# Side-chain swaps in a nanobody against a carboxymuconolactone decarboxylase-like protein

The target is a carboxymuconolactone decarboxylase-like domain-containing protein from Pseudomonadota.

Target sequence: MEDLDHYEAIPEFNRLRNEVLWGDVWKQTELSLRDRSLVTCAILGALGKTSELEYHMGLGIENGLTPDELRGLVVQLAIYSGWPNGVAAAKAGLAIFKADSQKSE

Starting nanobody, numbered sequentially along the chain: DVQLVESGGGLVQPGGSLRLSCAASGFLSDVKRMGWFRQAPGKEREFIGAIRRDKGSTYYAVSEKGRFTISRDNSKNTLYLQMNSLRPEDTAVYYCAASLYKNFLLIRELFFVYWGQGTLVTVSS

Co-folded model of the target and the binder:
Amino acid sequence: MEDLDHYEAIPEFNRLRNEVLWGDVWKQTELSLRDRSLVTCAILGALGKTSELEYHMGLGIENGLTPDELRGLVVQLAIYSGWPNGVAAAKAGLAIFKADSQKSE
Amino acid sequence: DVQLVESGGGLVQPGGSLRLSCAASGFLSDVKRMGWFRQAPGKEREFIGAIRRDKGSTYYAVSEKGRFTISRDNSKNTLYLQMNSLRPEDTAVYYCAASLYKNFLLIRELFFVYWGQGTLVTVSS
Repeated sequence: MEDLDHYEAIPEFNRLRNEVLWGDVWKQTELSLRDRSLVTCAILGALGKTSELEYHMGLGIENGLTPDELRGLVVQLAIYSGWPNGVAAAKAGLAIFKADSQKSE
Repeated sequence: DVQLVESGGGLVQPGGSLRLSCAASGFLSDVKRMGWFRQAPGKEREFIGAIRRDKGSTYYAVSEKGRFTISRDNSKNTLYLQMNSLRPEDTAVYYCAASLYKNFLLIRELFFVYWGQGTLVTVSS
């Protein structure tokens, strides 16, 4: 299981992740946690960072995004960043979308 | 850090039952869910179900509904998996896992940050 090995191997990268990314930027209030997650997902989707997108879609749910809002994100990405990015984003969220569909039963 | 130790695996006949245990220790204050996965030979880890630590509510994969029950003993920080009506296709290594996220939509293994070493369950005559 490969967790934070790449951060630990680069101490300054790990320090910036802890102190600046999570400890500062994600705590700023100009965007709510929910909105900050949506923006982050949009950027990752447009750049094709599918593994990071799957993680941040999950964090987004914890931060107040709904599965329907993530479905809307996929559609927006397909139109504005290209159809293949939309397909990749759909796949990144697929487990969430399937679990959401099953709870209606 | 959190440590998870599974026990209770072994050989059982088809139709039988088995109860797995997972002892949790360490800094549990940030753990929001605990759950069970399994991995049959040559397959990906499969989510079985989870329980929220704060409320005790449970969620199960649809395929396992009705045969498997997750419960807990908060006084011992122990999670249980009761497996009934076992079949040969239930043969797998069973893993206890813990997540820092409370939402049950997050069932993929990447959302579980702590893992036990696994306990083998073999269902065979």

Every structure and outcome here comes from computational prediction, and no binding has been measured.

## Step 1: K102A+L105K

With K102A+L105K, the nanobody is expected to be a weaker binder than the starting design, our first baseline. Both swaps lie in CDR3, the third binding loop, and together they move a positive charge and remove a hydrophobic leucine. Neither design is placed reliably on the target, so contacts cannot explain the loss.

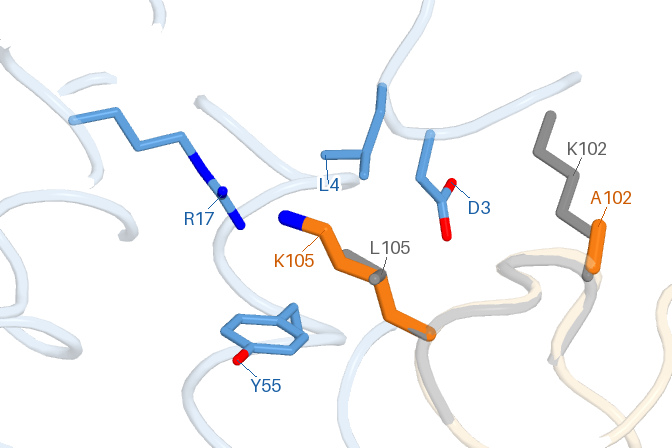
K102A+L105K near target Asp3, Leu4, Arg17 and Tyr55, with the old binder laid onto the new pose, old side chains gray, new ones orange and target residues blue. These views use one predicted model apiece and draw its polar contacts as dashes; the text follows the consensus of the predictions, so the two can differ.

## Step 2: Y101W+L106R

The modelled interface deteriorates with Y101W+L106R. One swap enlarges an aromatic ring in CDR3, and the other replaces a leucine with a long, charged side chain. The binding position remains uncertain, and neither swap can be singled out.

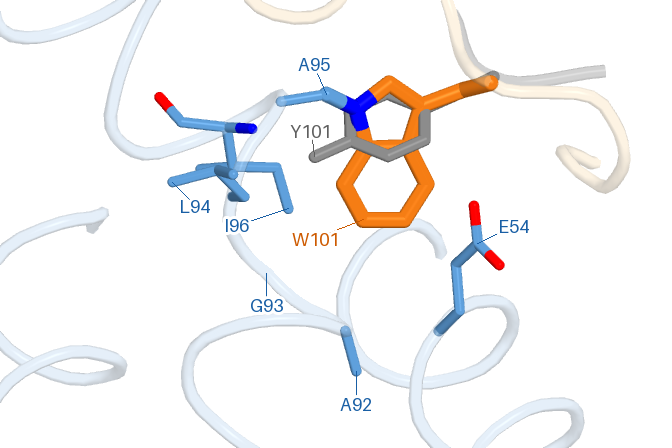
Y101W near target Glu54, Ala95 and Ile96, with the old binder laid onto the new pose.

## Step 3: L105V

L105V alone gives a weaker predicted binder. Valine keeps this CDR3 position hydrophobic but is shorter and branches closer to the backbone. Reach or shape may therefore matter, although there are no dependable contacts to support that reading.

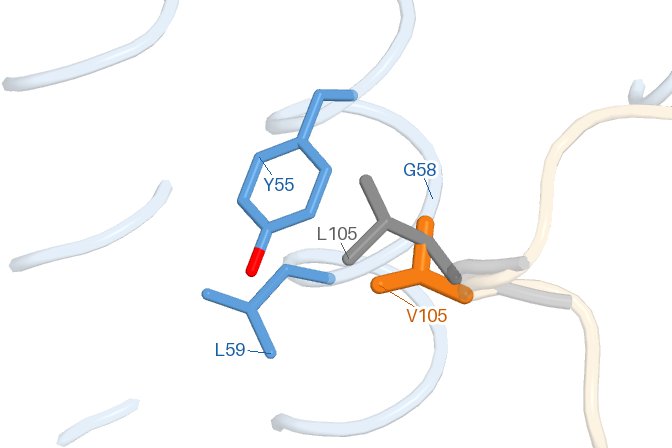
L105V near target Tyr55, Gly58 and Leu59, with the old binder superimposed on the new pose.

## Step 4: R108Y+F111Y

R108Y+F111Y puts two tyrosines into CDR3, and the modelled interface worsens. The loop loses a positive charge at 108 and gains a ring hydroxyl at 111. Without a trustworthy pose, the structural cause stays open.

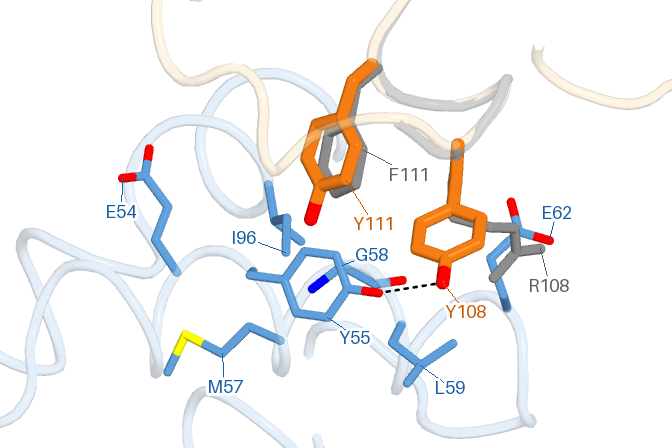
R108Y+F111Y among target Glu54, Tyr55, Gly58 and Glu62, with the old binder laid onto the new pose.

## Step 5: L106Q+V113E

Predicted binding weakens with L106Q+V113E. Two hydrophobic CDR3 side chains give way to an amide and an acid, but the complex is too uncertain to show what either touches. The starting design is still the baseline.

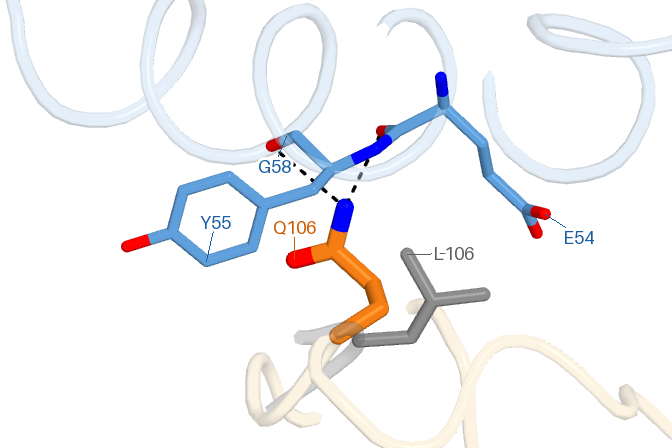
L106Q near target Glu54, Tyr55 and Gly58, with the old binder superimposed on the new pose.

## Step 6: Y101F

With Y101F, the modelled interface improves greatly, and this variant becomes the baseline. The nanobody previously had no well-defined place on the target. Now it has one, with its Phe101 lying against target Tyr55, Leu59 and Glu62, along one face of a helix.

The only chemical difference is the loss of the tyrosine hydroxyl. Burying a hydroxyl is costly unless a hydrogen-bond partner replaces the water it gives up. A reasonable inference is that this patch suits an aromatic ring but lacks either the room or the partner for a polar tip.

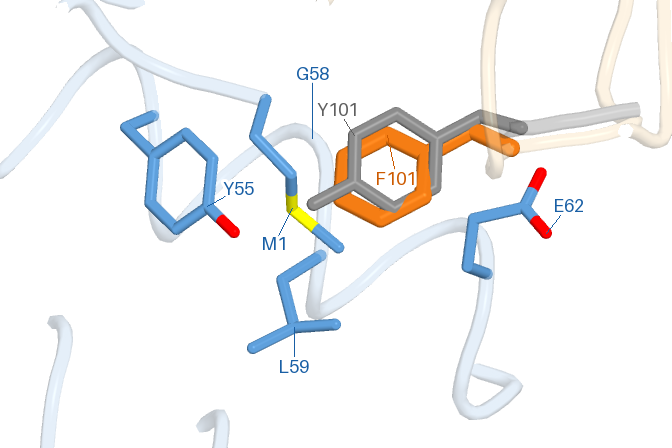
Y101F with target Met1, Tyr55, Gly58, Leu59 and Glu62.

## Step 7: R108K+F111H

R108K+F111H is expected to make a weaker binder than the new baseline and is dropped. In the baseline, binder Arg108 forms a salt bridge with target Glu54 and rests on Ala95, while binder Phe111 covers target Glu54, Tyr55 and Gly58.

The variant docks differently. Its Lys108 lies against target Glu62, and its His111 touches target Gly58 and hydrogen-bonds to that residue's backbone. The salt bridge is lost even though the charge is kept, but either swap could be behind the rearrangement.

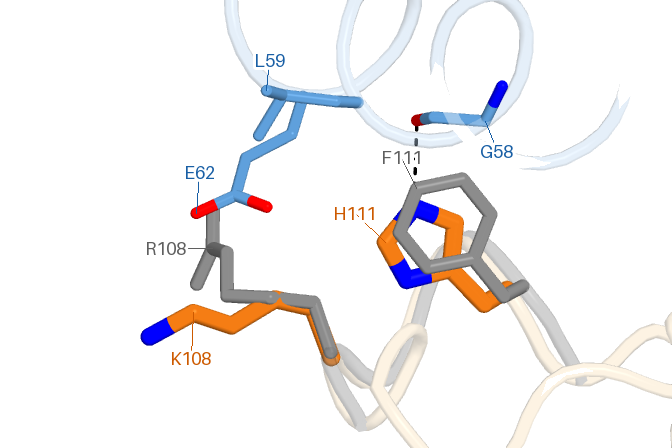
R108K+F111H near target Gly58, Leu59 and Glu62, with the old binder laid onto the new pose.

## Step 8: N103T+F112K

The modelled interface deteriorates sharply with N103T+F112K. In the baseline's CDR3, Asn103 sits against target Ile61 and makes a backbone hydrogen bond to target Glu62, whereas Phe112 only grazes target Met1. The variant has no reliable pose. Threonine's branching might disturb the backbone, or Phe112 might help support the loop, and this pair cannot separate those explanations.

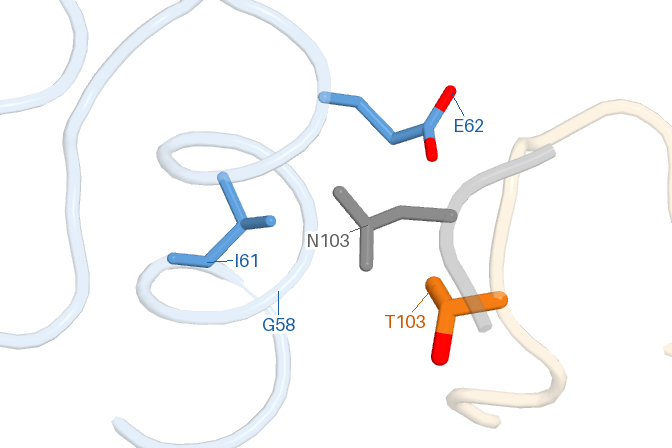
N103T near target Gly58, Ile61 and Glu62, with the variant laid onto the earlier design's pose.

## Step 9: F101Y+F111M

F101Y+F111M yields a much weaker predicted binder. The baseline presses both phenylalanines against the target helix around Tyr55, while the variant can no longer be placed with confidence. Restoring the hydroxyl at 101 could be enough to cause this, given step 6, so we learn little about methionine at 111.

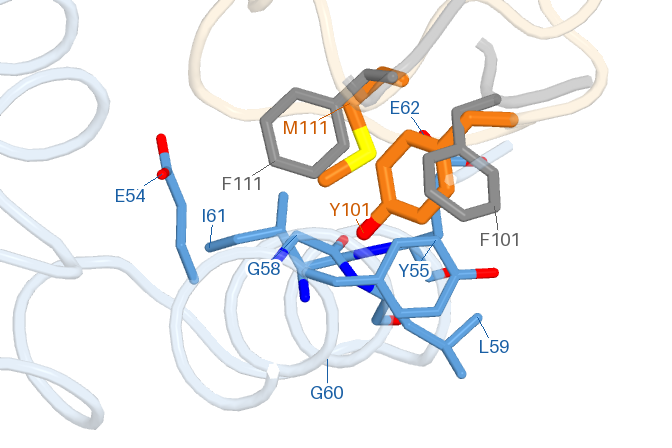
F101Y+F111M near target Glu54, Tyr55, Gly58, Leu59 and Glu62, with the variant superimposed on the earlier pose.

## Step 10: L110V+V113A

Shortening two CDR3 side chains with L110V+V113A makes the modelled interface far worse. Binder Leu110 normally leans on target Glu54 and Tyr55, and binder Val113 just brushes target Met1. After the swaps, the binding position is uncertain. Lost reach at 110 is a plausible cause, though it is not isolated here, and the Y101F design remains the baseline.

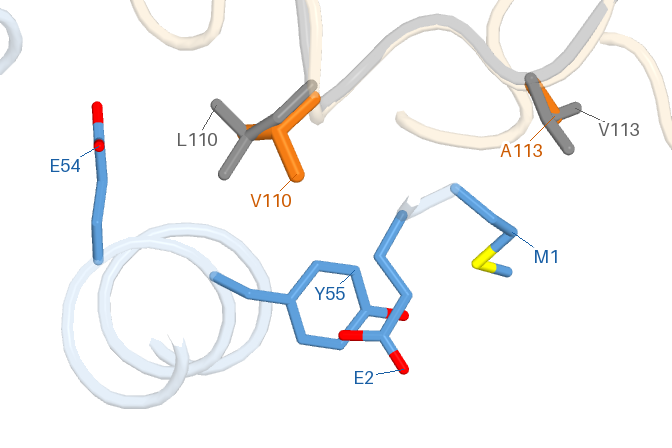
L110V+V113A near target Met1, Glu2, Glu54 and Tyr55, with the variant laid onto the earlier pose.

## Step 11: F104E+V113H

The F104E+V113H variant is expected to be a stronger binder, and both CDR3 swaps join the baseline. Where Val113 had only a glancing contact with target Met1, His113 hydrogen-bonds to target Tyr55. At binder position 104, neither phenylalanine nor glutamate holds a consistent target contact in this comparison.

Histidine's ring nitrogens can donate or accept hydrogen bonds, which suits a neighbouring tyrosine. The new bond may explain the gain, but replacing a hydrophobic ring with a water-friendly acid at 104 could also contribute.

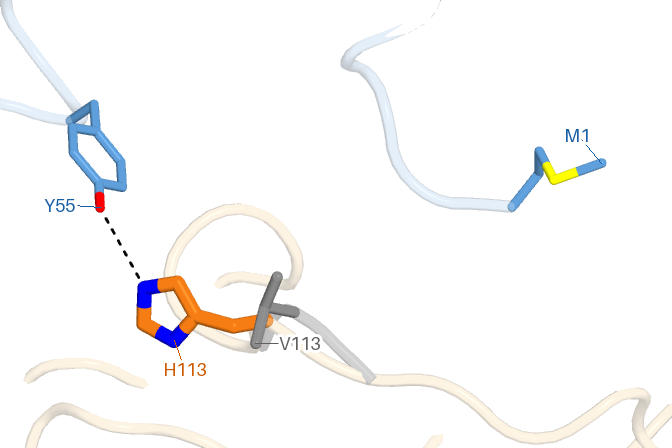
V113H with target Met1 and Tyr55.

## Step 12: F111H

On its own, F111H causes a large deterioration in the modelled interface. Binder Phe111 spans target Glu54, Tyr55 and Gly58. Of these, His111 keeps only Gly58, adding a hydrogen bond to its backbone as the pose shifts.

Glycine has no side chain, so it leaves a shallow hollow on a helix that a flat hydrophobic ring can cover. The smaller, more polar histidine seems to fill that role poorly, and its hydrogen bond does not make up the difference. The same swap may have contributed to the loss in step 7.

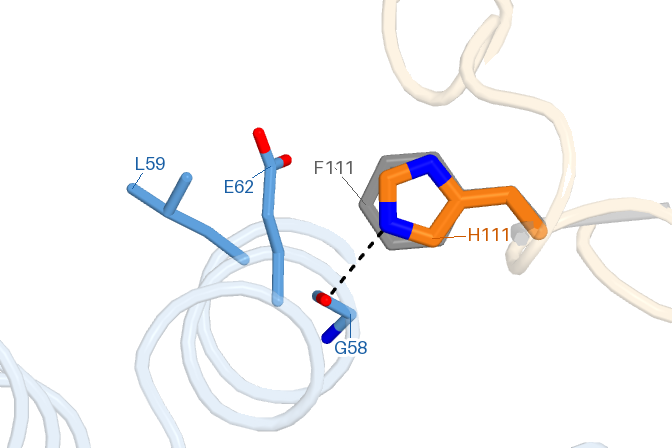
F111H near target Gly58, Leu59 and Glu62, with the old binder laid onto the new pose.

## Step 13: L110G

Predicted binding falls steeply with L110G. The binder's leucine rests on target Glu54 and Tyr55, whereas glycine hardly reaches Tyr55. Removing the side chain takes away packing surface and may also loosen the loop. Together with the valine variant in step 10, this suggests that position 110 needs leucine's bulk and reach.

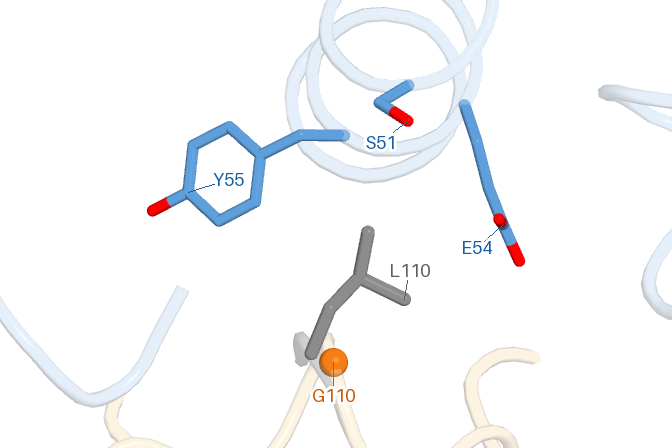
L110G with target Ser51, Glu54 and Tyr55.

## Step 14: F101W+N103D

F101W+N103D is expected to bind far more weakly. In the baseline, Phe101 and Asn103 between them engage target Tyr55, Leu59, Ile61 and Glu62, but the variant finds no dependable placement. Tryptophan may be too large for a site that also disfavors tyrosine, and aspartate would bring a negative charge close to target Glu62. Either effect could be responsible.

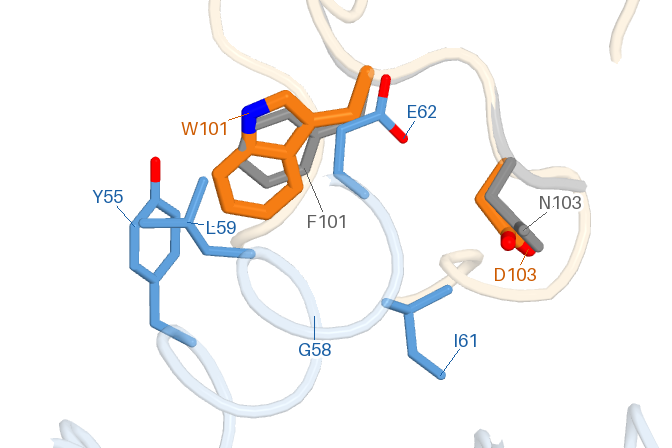
F101W+N103D near target Tyr55, Leu59, Ile61 and Glu62, with the variant superimposed on the earlier pose.

## Step 15: N103Y+F111G

Under N103Y+F111G, the modelled interface deteriorates severely. A bulky ring replaces the compact asparagine beside target Ile61, and the ring over target Glu54, Tyr55 and Gly58 disappears. No clear pose remains. Step 12 makes the loss of Phe111 a likely contributor, leaving the effect of Tyr103 unresolved.

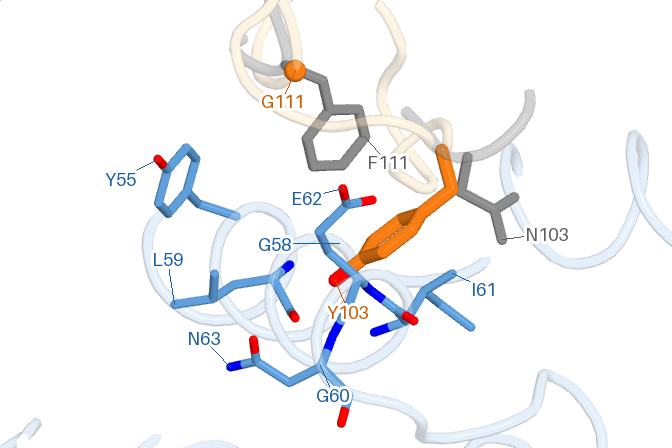
N103Y+F111G near target Tyr55, Gly58, Ile61 and Glu62, with the variant laid onto the earlier pose.

## Step 16: L105W

L105W produces a much weaker predicted binder, so the baseline from step 11 stands. Binder Leu105 nestles against target Pro67, Ala99, Asp100 and Lys103. Tryptophan keeps most of these neighbours, losing Asp100 and gaining Ile61.

That modest exchange does not explain so large a loss. Since the smaller valine also fares worse in step 3, albeit in the starting design, the position may depend on leucine's particular shape more than on hydrophobicity alone.

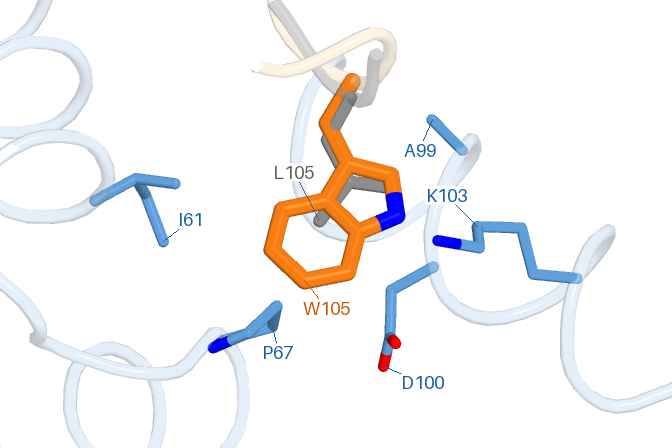
L105W with target Ile61, Pro67, Ala99, Asp100 and Lys103.

## Step 17: K55D+K102R

The modelled interface improves with K55D+K102R, and both swaps are carried forward. Binder position 55, in CDR2, makes no lasting target contact as lysine or aspartate. In CDR3, Arg102 keeps the backbone hydrogen bond that Lys102 makes to target Glu62.

These unchanged contacts do not account for the gain. Altered charge balance or loop support is possible, but neither swap can be credited separately.

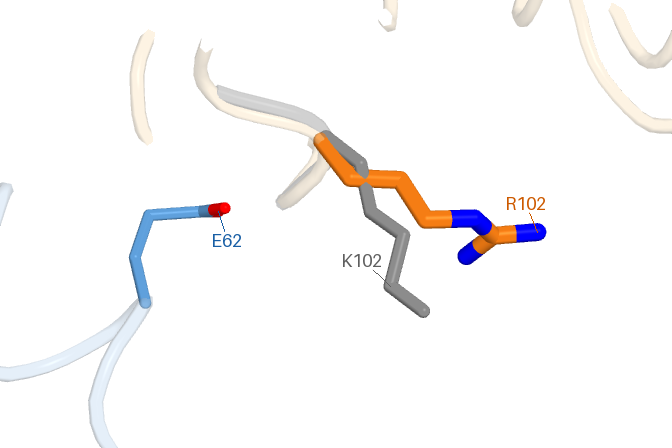
K102R with target Glu62.

## Step 18: F101S+E109L

With F101S+E109L, the nanobody is expected to be a far weaker binder, and the pair is not kept. Serine removes the ring that lies on target Tyr55, Leu59 and Glu62, while leucine replaces a CDR3 glutamate that only skims target Met1. The variant's pose is unreliable. Losing the ring is the likelier cause, given the sensitivity of position 101, though E109L may add to it.

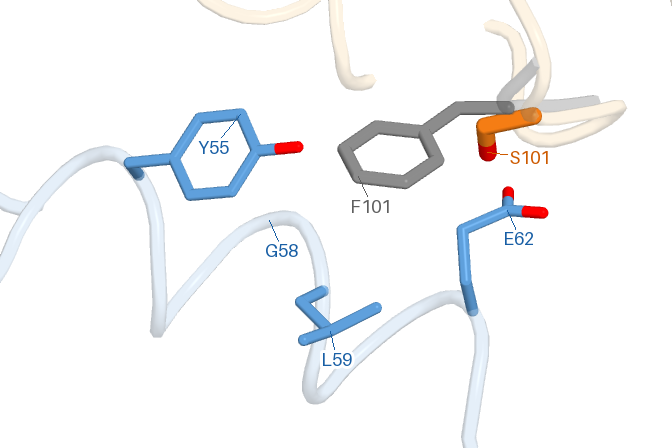
F101S near target Tyr55, Gly58, Leu59 and Glu62, with the variant laid onto the earlier pose.

## The final design: K55D+Y101F+K102R+F104E+V113H

The best design of the series is the baseline from step 17. Its interface is predicted with confidence, and it is expected to be a much stronger binder than the start.

Final sequence: DVQLVESGGGLVQPGGSLRLSCAASGFLSDVKRMGWFRQAPGKEREFIGAIRRDDGSTYYAVSEKGRFTISRDNSKNTLYLQMNSLRPEDTAVYYCAASLFRNELLIRELFFHYWGQGTLVTVSS

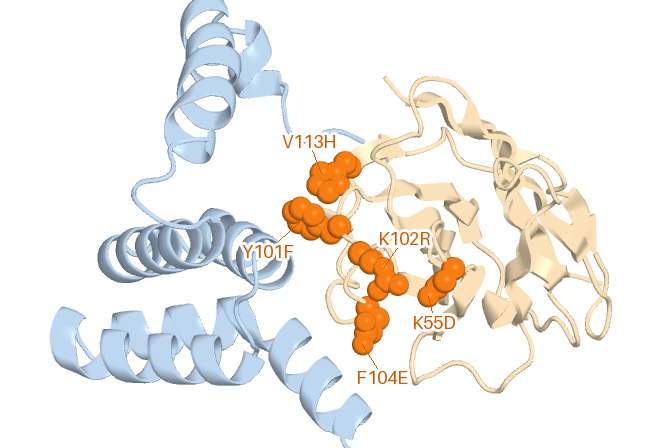
The whole final complex, with the target pale blue, the binder pale orange and side chains that differ from the start as orange spheres.

## What this target wants from a binder

The predictions favor a CDR3 that lays hydrophobic side chains along the target helix running through Glu54 to Glu62. Binder Phe101 covers target Tyr55, Leu59 and Glu62, while binder Leu110 and Phe111 share target Glu54 and Tyr55, with the ring extending over Gly58. Binder Leu105 fits a neighbouring patch around target Pro67 and Ala99. Single swaps support all four choices. Binder Leu106 lies against target Gly58, Ile61, Glu62 and Ile96, although its polar replacements are tested only in pairs.

Polar contacts surround this core. Binder Arg102 and Asn103 make backbone hydrogen bonds to target Glu62, binder His113 hydrogen-bonds to target Tyr55, and binder Arg108 pairs with target Glu54. In the final model, binder Glu104 also forms a salt bridge with target Lys103, a contact that is not steady in step 11. From the framework, Val62 touches target Gln102 and Trp115 touches target Met1.

Overall, the models favor phenylalanine at binder positions 101 and 111 and leucine at 105 and 110. More tentatively, they favor leucine at 106, a compact amide at 103, an acid at 104, arginine at 108 and a hydrogen-bonding side chain at 113. They argue against adding a hydroxyl at 101, shrinking or enlarging 105, trimming 110, or trading the broad packing at 111 for a hydrogen bond.